The target is a choice-of-anchor D domain-containing protein from Collybiopsis luxurians FD-317 M1, possibly a single domain of it: MSAGNVSQLVVSNHGSFDASMWLIVGPGAAYALNPVIEAGNINVTFDLTTVRALNNGDQFTVRAVSGQGIQANNTTVLTFTRNSTDNARYSVTGIAVAPGISFQGIHPI

The starting binder is a nanobody of 125 residues: EVQLVESGGGLVQPGGSLRLSCAASGFKVRLYWMYWVRQAPGKGLEWVSEIDGSGSITKYPQSVRGRFTISRDNAKNTLYLQMNSLRPEDTAVYYCAKPGDGGISGPGNLYSDVRGQGTLVTVSS

In silico complex, binder last:
């Protein structure tokens, strides 16, 4: 079910809102990533190896949350692997009341 | 250069109040979950509070819940901690902290995040 193994996310915010990016690891295990991505910022990298709550082999999905608290949930399941040389790419779209997020594939770092 | 400067500490009697401030420079504080930690004499760092970039989500451990309030003024790039009903066990050096890029909300990154020099709070008769 996992689309692949990654150690980084790369997010491009094409939306018109500042996007808070979240990792959803399981029930009660949702983590906000820093920093929030300002509207228009492209190719923002999150190094998941610095996230102490992630364990090697954890599966997660990615969520974008607007400043109004509206969630855009992506359904692609990824596996965190500390030694992976790949990243997962996402595009955030839309407006604060109707945010969107799409998975753009796995690429080499 | 990222800098965090804490202020507002001092000597206070049990039951008293203090308001701590954290002046941030070198980054936009509104983009980060910010937090306070403290270090009591001879102890490790203890997470005390955190707040999201907009100020709409705040979290506290049970030891301070109902007594401490974190807030932020993003226009002034400043973080605050209002401490009420202070107890001798609240005596500590208090630090505000910024997660590193890629760092997450919540406990787990206390030793790797950027902190200021701290401000001493002493609660004693």
């Amino acid at each position: 079910m996992s689309a692949g193994n990654v150690s980084q996310l790369v997010v491009s915010n094409h939306g018109s809102f500042d996007a808070s990016m979240w990792l959803i690891v399981g029930p009660g295990a949702a983590y906000a990533l820093n920093p929030v991505i300002e509207a228009g910022n492209i190719n923002v990298t999150f190094d998941l190896t610095t996230v102490r709550a992630l364990n090697n082999g954890d599966q997660f999905t990615v969520r974008a949350v607007s400043g109004q608290g509206i969630q855009a949930n992506n359904t692609t399941v990824l596996t965190f692997t500390r030694n992976s040389t790949d990243n997962a790419r996402y595009s955030v779209t839309g407006i604060a009341v109707a945010p969107g997020i799409s998975f753009q594939g796995i690429h080499p770092i | 250069e990222v800098q965090l400067v804490e202020s507002g500490g001092g000597l206070v009697q049990p039951g008293g109040s203090l308001r701590l401030s954290c002046a941030a420079s070198g980054f936009k504080v509104r983009l980060y979950w910010m937090y306070w930690v403290r270090q009591a004499p001879g102890k490790g760092l203890e997470w005390v509070s955190e707040i999201d970039g907009s100020g709409s989500i705040t979290k506290y451990p049970q030891s301070v819940r109902g007594r401490f309030t974190i807030s932020r003024d993003n226009a002034k790039n400043t973080l605050y901690l209002q401490m009420n009903s202070l107890r001798p066990e609240d005596t500590a050096v208090y630090y505000c902290a910024k997660p590193g890029d890629g760092g997450i909300s919540g406990p787990g990154n206390l030793y790797s995040d950027v902190r200021g020099q701290g401000t001493l709070v002493t609660v004693s008769s």

The site centers on target residues Tyr31 to Glu38, where a strand runs into a loop. The binder's CDR1 and CDR3 loops form backbone hydrogen bonds along this stretch, notably with target Asn34. CDR1 also meets the target's acidic Asp18 and Glu38, while CDR3 reaches its Val51 and Arg52. Numbering is sequential along each chain and follows no antibody scheme. All structures and effects on binding described here are computed predictions, not measurements.

## Position 105

Binder Ser105 in CDR3 hydrogen bonds to the backbone of target Ala32 through both its own backbone and its hydroxyl. What happens when S105L puts a larger, nonpolar side chain here?

Predicted binding is much weaker, and the starting sequence remains the working design. The mutant cannot be placed reliably on the target. Leucine lacks the hydroxyl and may be too bulky where the backbones run so close.

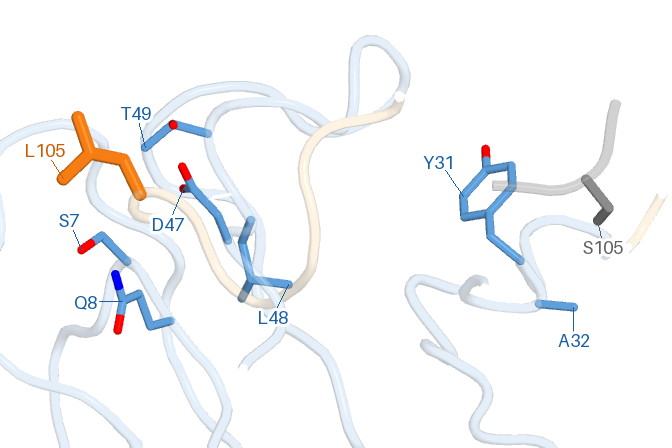
S105L is overlaid on the earlier pose near target Tyr31, Ala32 and Asp47, with the old side chain gray, the new one orange and target residues blue. Throughout, dashed lines are the polar contacts of just the one model drawn; the text goes by what most predictions agree on, which may be fewer bonds.

## Positions 103 and 111

Binder Gly103 bonds to target Asn34 through its backbone, while binder Tyr111 has no lasting target contact. How does the pair G103H and Y111D fare?

The predicted effect is positive, and both substitutions enter the working design. His103 keeps the bonds to Asn34 and rests against target Thr50, while Asp111 has no steady partner. The added packing may help, but the two substitutions cannot be judged apart here.

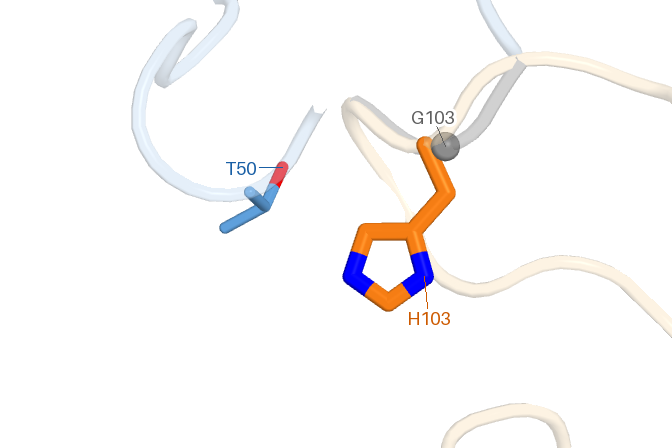
G103H is shown with target Thr50.

## Position 32

In CDR1, binder Tyr32 lies against target Asn34 and Pro35. Can the small amide of Y32N stand in for its ring?

The substitution is predicted to be very harmful and is dropped. No dependable binding arrangement emerges. Aromatic rings often stack well on proline, and asparagine probably offers too little surface to do the same job.

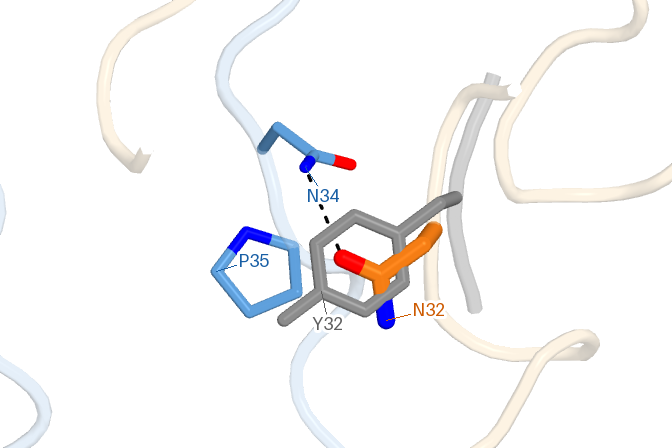
Y32N is shown with target Asn34 and Pro35.

## Positions 31 and 104

Binder Leu31 pairs its backbone with target Val36 and touches both Val36 and Glu38. Binder Ile104 sits against target Tyr31, Ala32 and Val51. What comes of enlarging one and trimming the other with L31Y and I104V?

The pair is computed to be strongly unfavorable, and neither substitution is kept. The mutant's position on the target is uncertain. Tyrosine may crowd the backbone pairing, valine may leave a hydrophobic patch underfilled, or both.

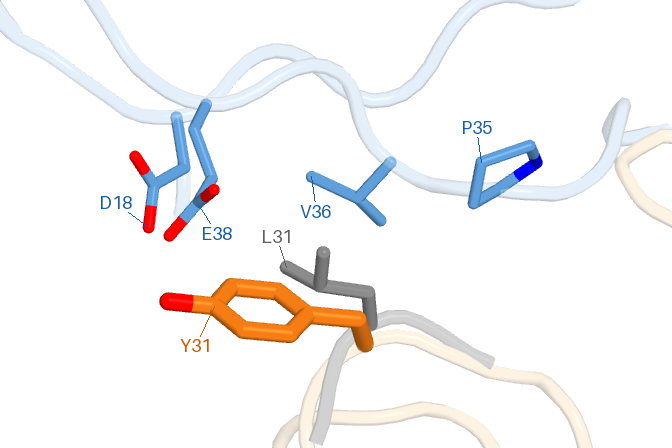
L31Y is overlaid on the earlier pose beside target Asp18, Pro35, Val36 and Glu38.

## Position 101

Binder Asp101 contacts target Pro35 and forms no salt bridge with the target. Is the methyl group of D101A enough here?

Predicted binding is far weaker, so Asp101 stays. The mutant has no well-defined bound position. The contact with Pro35 hardly explains so large an effect, though the carboxylate might help hold CDR3 in shape.

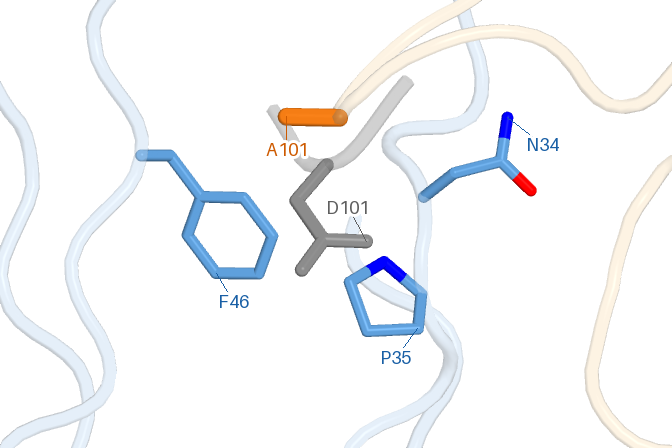
D101A is overlaid on the earlier pose near target Asn34, Pro35 and Phe46.

## Position 105 again

In the working design, binder Ser105 holds target Ala32 through a bond between backbones. Does S105G, which removes the side chain, make a difference?

The predicted effect is strongly negative, and serine is retained. Glycine could in principle make the same bond, yet the complex is no longer convincingly modelled. Since leucine also fares badly, the position may need a residue that is small but less flexible than glycine, or the hydroxyl itself.

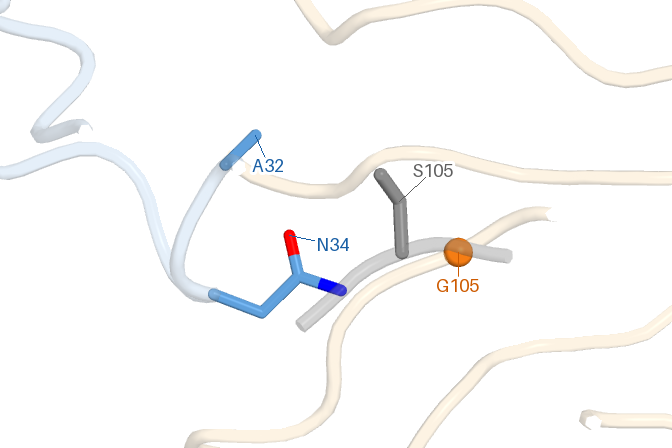
S105G is shown with target Ala32 and Asn34.

## Position 102

Binder Gly102 shares a backbone hydrogen bond with target Asn34. What does adding an aromatic ring through G102Y do?

It is computed to be highly unfavorable, and the working design is unchanged. The mutant's contacts cannot be read with confidence. There may be little room for a ring here, or the loop may need backbone angles that glycine adopts most easily.

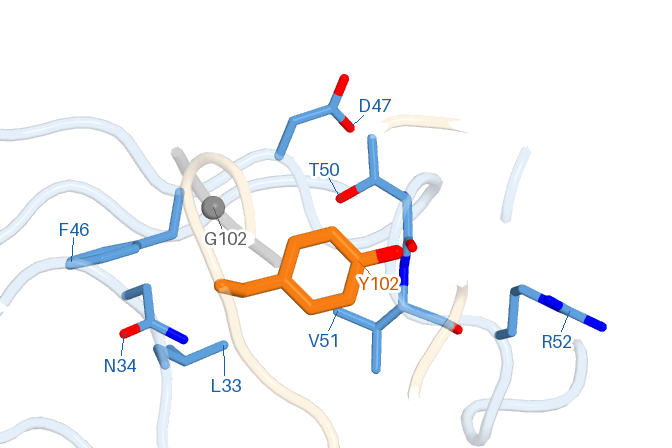
G102Y is overlaid on the earlier pose among target Leu33, Asn34, Phe46 and Val51.

## Position 108

Binder Gly108 only grazes target Arg52 in the working design. How does this glycine respond to the long polar side chain of G108Q?

The substitution is predicted to be helpful and is carried forward. Gln108 bonds to Arg52 through its backbone, while its side chain lies against target Ala53 and hydrogen bonds to that residue's backbone. Binder Asp111 also gains a salt bridge with Arg52. Glutamine seems to settle this part of CDR3 onto the target loop.

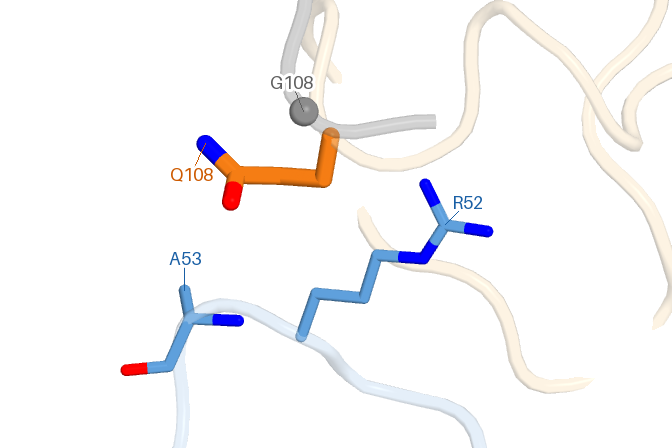
G108Q is shown with target Arg52 and Ala53.

## Positions 30 and 109

Binder Arg30 forms salt bridges with target Asp18 and Glu38, and binder Asn109 brushes target Thr50 and Arg52. What is the effect of R30L together with N109T?

Predicted binding becomes much weaker, and both are set aside. No trustworthy placement is found. Losing the positive charge beside the acidic residues is the likelier cause, although N109T may contribute.

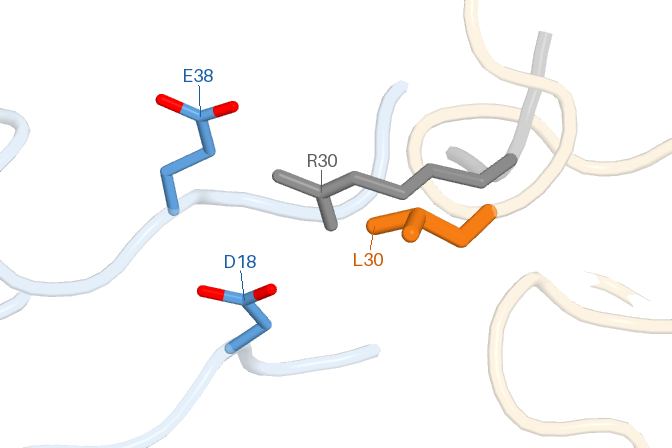
R30L is shown with target Asp18 and Glu38.

## Position 32 again

Binder Tyr32 still covers target Asn34 and Pro35. Can a different aromatic ring, supplied by Y32H, take its place?

Histidine is predicted to be very harmful, so tyrosine remains. As with asparagine, the binding geometry becomes uncertain. Both replacements are smaller and more polar, which suggests that this surface needs the breadth of the tyrosine side chain.

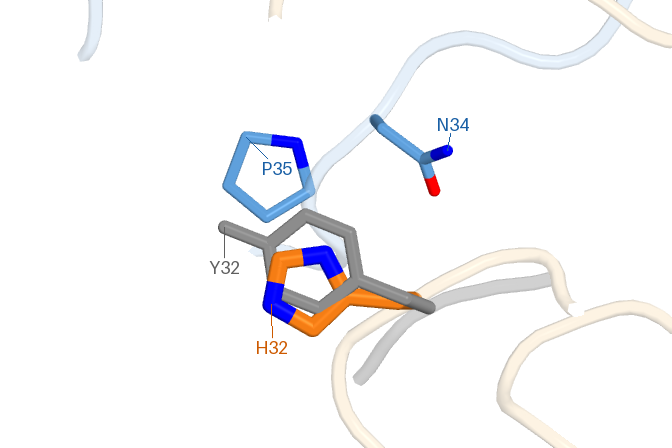
Y32H is shown with target Asn34 and Pro35.

## Position 111

Binder Asp111 now pairs with target Arg52. What follows when D111L swaps it for an uncharged side chain of similar shape?

The predicted effect is negative, and Asp111 is kept. Leu111 makes no persistent target contact, so the lost salt bridge is the likely reason. Asp111 had no partner when it first appeared, a reminder that a residue's role can depend on its neighbors.

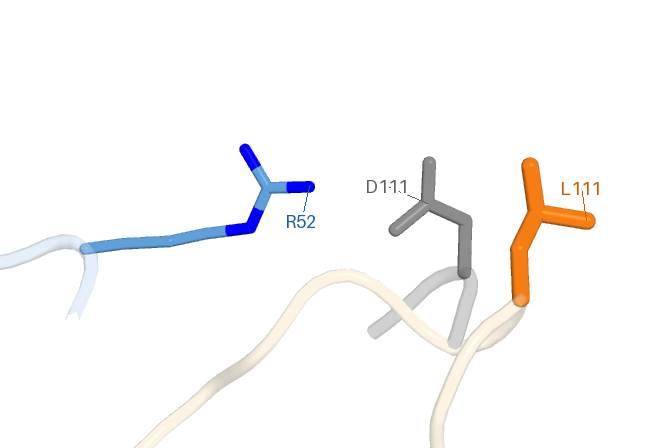
D111L is shown with target Arg52.

## Position 53

Binder Gly53 in CDR2 has no stable contact with the target. What happens when G53P replaces the most flexible residue with the most constrained?

The change is computed to be favorable and joins the working design. Pro53 nestles against target Val36, and binder His103 regains a contact with target Thr50 that had lapsed. Proline probably adds useful nonpolar surface and may also stiffen CDR2.

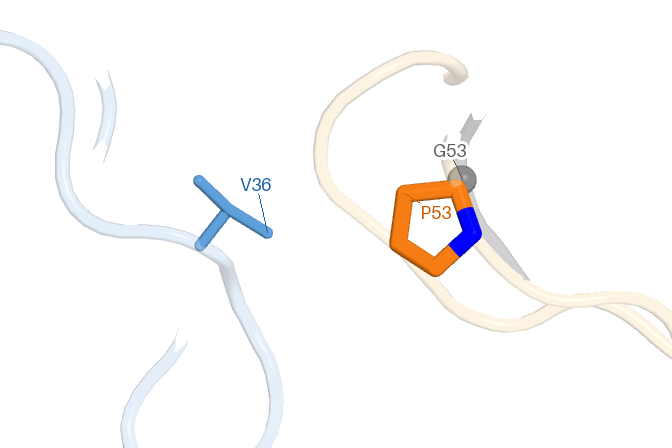
G53P is shown with target Val36.

## Positions 29 and 108

Binder Val29 has no regular target partner, whereas binder Gln108 hydrogen bonds to target Arg52 and Ala53 and leans on the latter. How do two phenylalanines, V29F and Q108F, perform?

Predicted binding is stronger, and both are adopted. Phe108 keeps the backbone bond to Arg52 and gives up the hydrogen bond to Ala53, packing against target Tyr31 and Ala53. Binder His103 loses its contact with target Thr50. The aromatic packing plausibly outweighs these losses, but Phe29, despite making no steady target contact, could contribute by shaping CDR1.

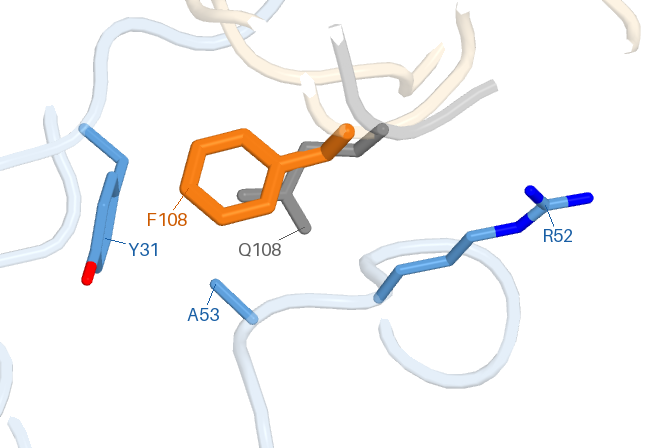
Q108F is shown with target Tyr31, Arg52 and Ala53.

## Positions 28 and 31

Binder Lys28 forms a salt bridge with target Glu38, and binder Leu31 lies on target Val36 and Glu38. Do aromatic rings suit these positions, as in K28Y with L31F?

The predicted effect is sharply negative, and neither is retained. The mutant finds no clear seat on the target. The lost charge, crowding at position 31, or both could be responsible.

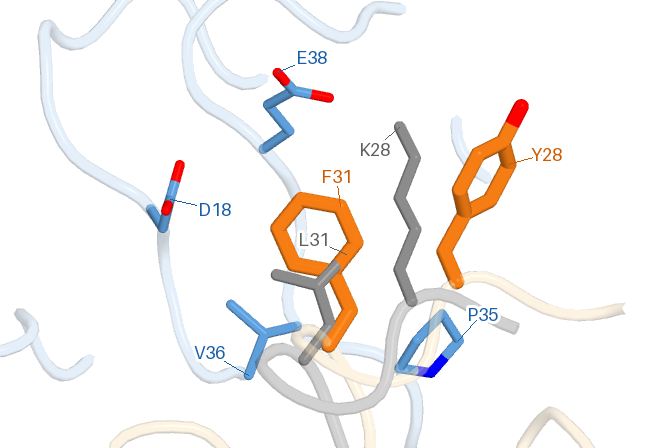
K28Y and L31F are shown with target Asp18, Pro35, Val36 and Glu38.

## Position 31

Binder Leu31 bonds to the backbone of target Val36 and touches both that nonpolar residue and the acidic Glu38. What does a positive charge, introduced by L31K, do here?

Lysine is computed to be strongly unfavorable, so leucine stays. Lys31 keeps the same backbone bond and packing partners, so the contacts alone do not explain the result. It gains no salt bridge, and one possibility is that its charge is partly buried without compensation.

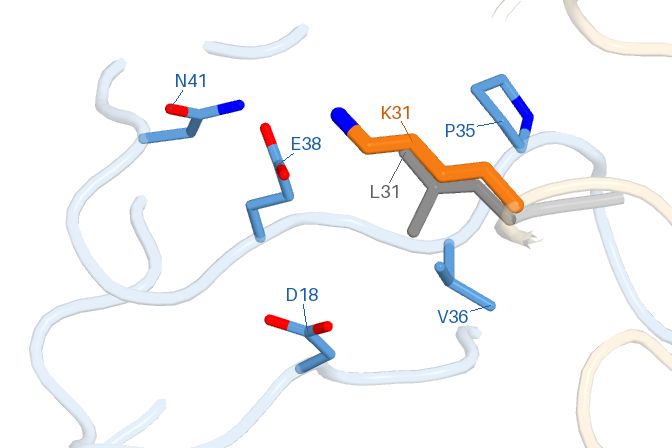
L31K is shown with target Asp18, Pro35, Val36, Glu38 and Asn41.

## Position 99

Binder Pro99, at the base of CDR3, rests against target Asn34. How does the branched, polar side chain of P99T compare?

Predicted binding is far weaker, and proline is kept. Thr99 makes only glancing contact with target Asn34 and Arg52. Further along the binder loop, His103 loses a hydrogen bond to target Asn34, Ile104 comes away from target Ala32, and Phe108 from target Tyr31. Such scattered losses suggest that proline sets the path of the whole loop.

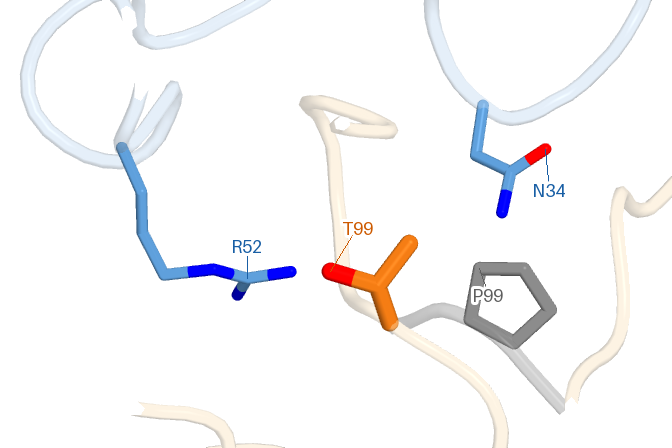
P99T is shown with target Asn34 and Arg52.

## What the target wants

The best design of the series carries V29F, G53P, G103H, G108F and Y111D, and its predicted binding is far stronger than that of the start, with a confidently modelled interface.

Its sequence is: EVQLVESGGGLVQPGGSLRLSCAASGFKFRLYWMYWVRQAPGKGLEWVSEIDPSGSITKYPQSVRGRFTISRDNAKNTLYLQMNSLRPEDTAVYYCAKPGDGHISGPFNLDSDVRGQGTLVTVSS

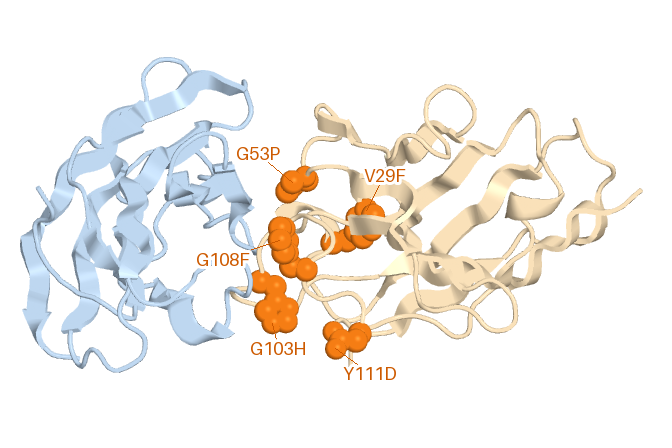
The whole final complex is shown with the target pale blue, the binder pale orange and the side chains that differ from the start as orange spheres.

The predictions favor a binder whose backbone pairs with target Ala32, Asn34 and Val36. In CDR3 this goes with glycine at 102 and serine at 105, with Pro99 and Asp101 probably supporting the loop's shape. Position 103 accepts histidine while keeping its backbone bonds.

Around these bonds, the predictions favor well-fitted nonpolar surfaces. Binder Leu31 and Pro53 meet target Val36, binder Tyr32 covers target Asn34 and Pro35, and binder Ile104 and Phe108 both contact target Tyr31. Binder Trp33 lies against target Trp22, Ala32 and Asn34, though no mutant tests it. The charged parts of the site are best met by opposite charges: binder Lys28 and Arg30 at the target's Asp18 and Glu38 patch, and binder Asp111 at target Arg52.

The predictions argue against a ring at binder position 102, leucine or glycine at 105, smaller polar residues at 32, lysine at 31, threonine at 99, and nonpolar replacements for the aspartates at 101 and 111. Aromatic residues at 31 and loss of the CDR1 positive charges also look risky, although that evidence comes only from paired substitutions.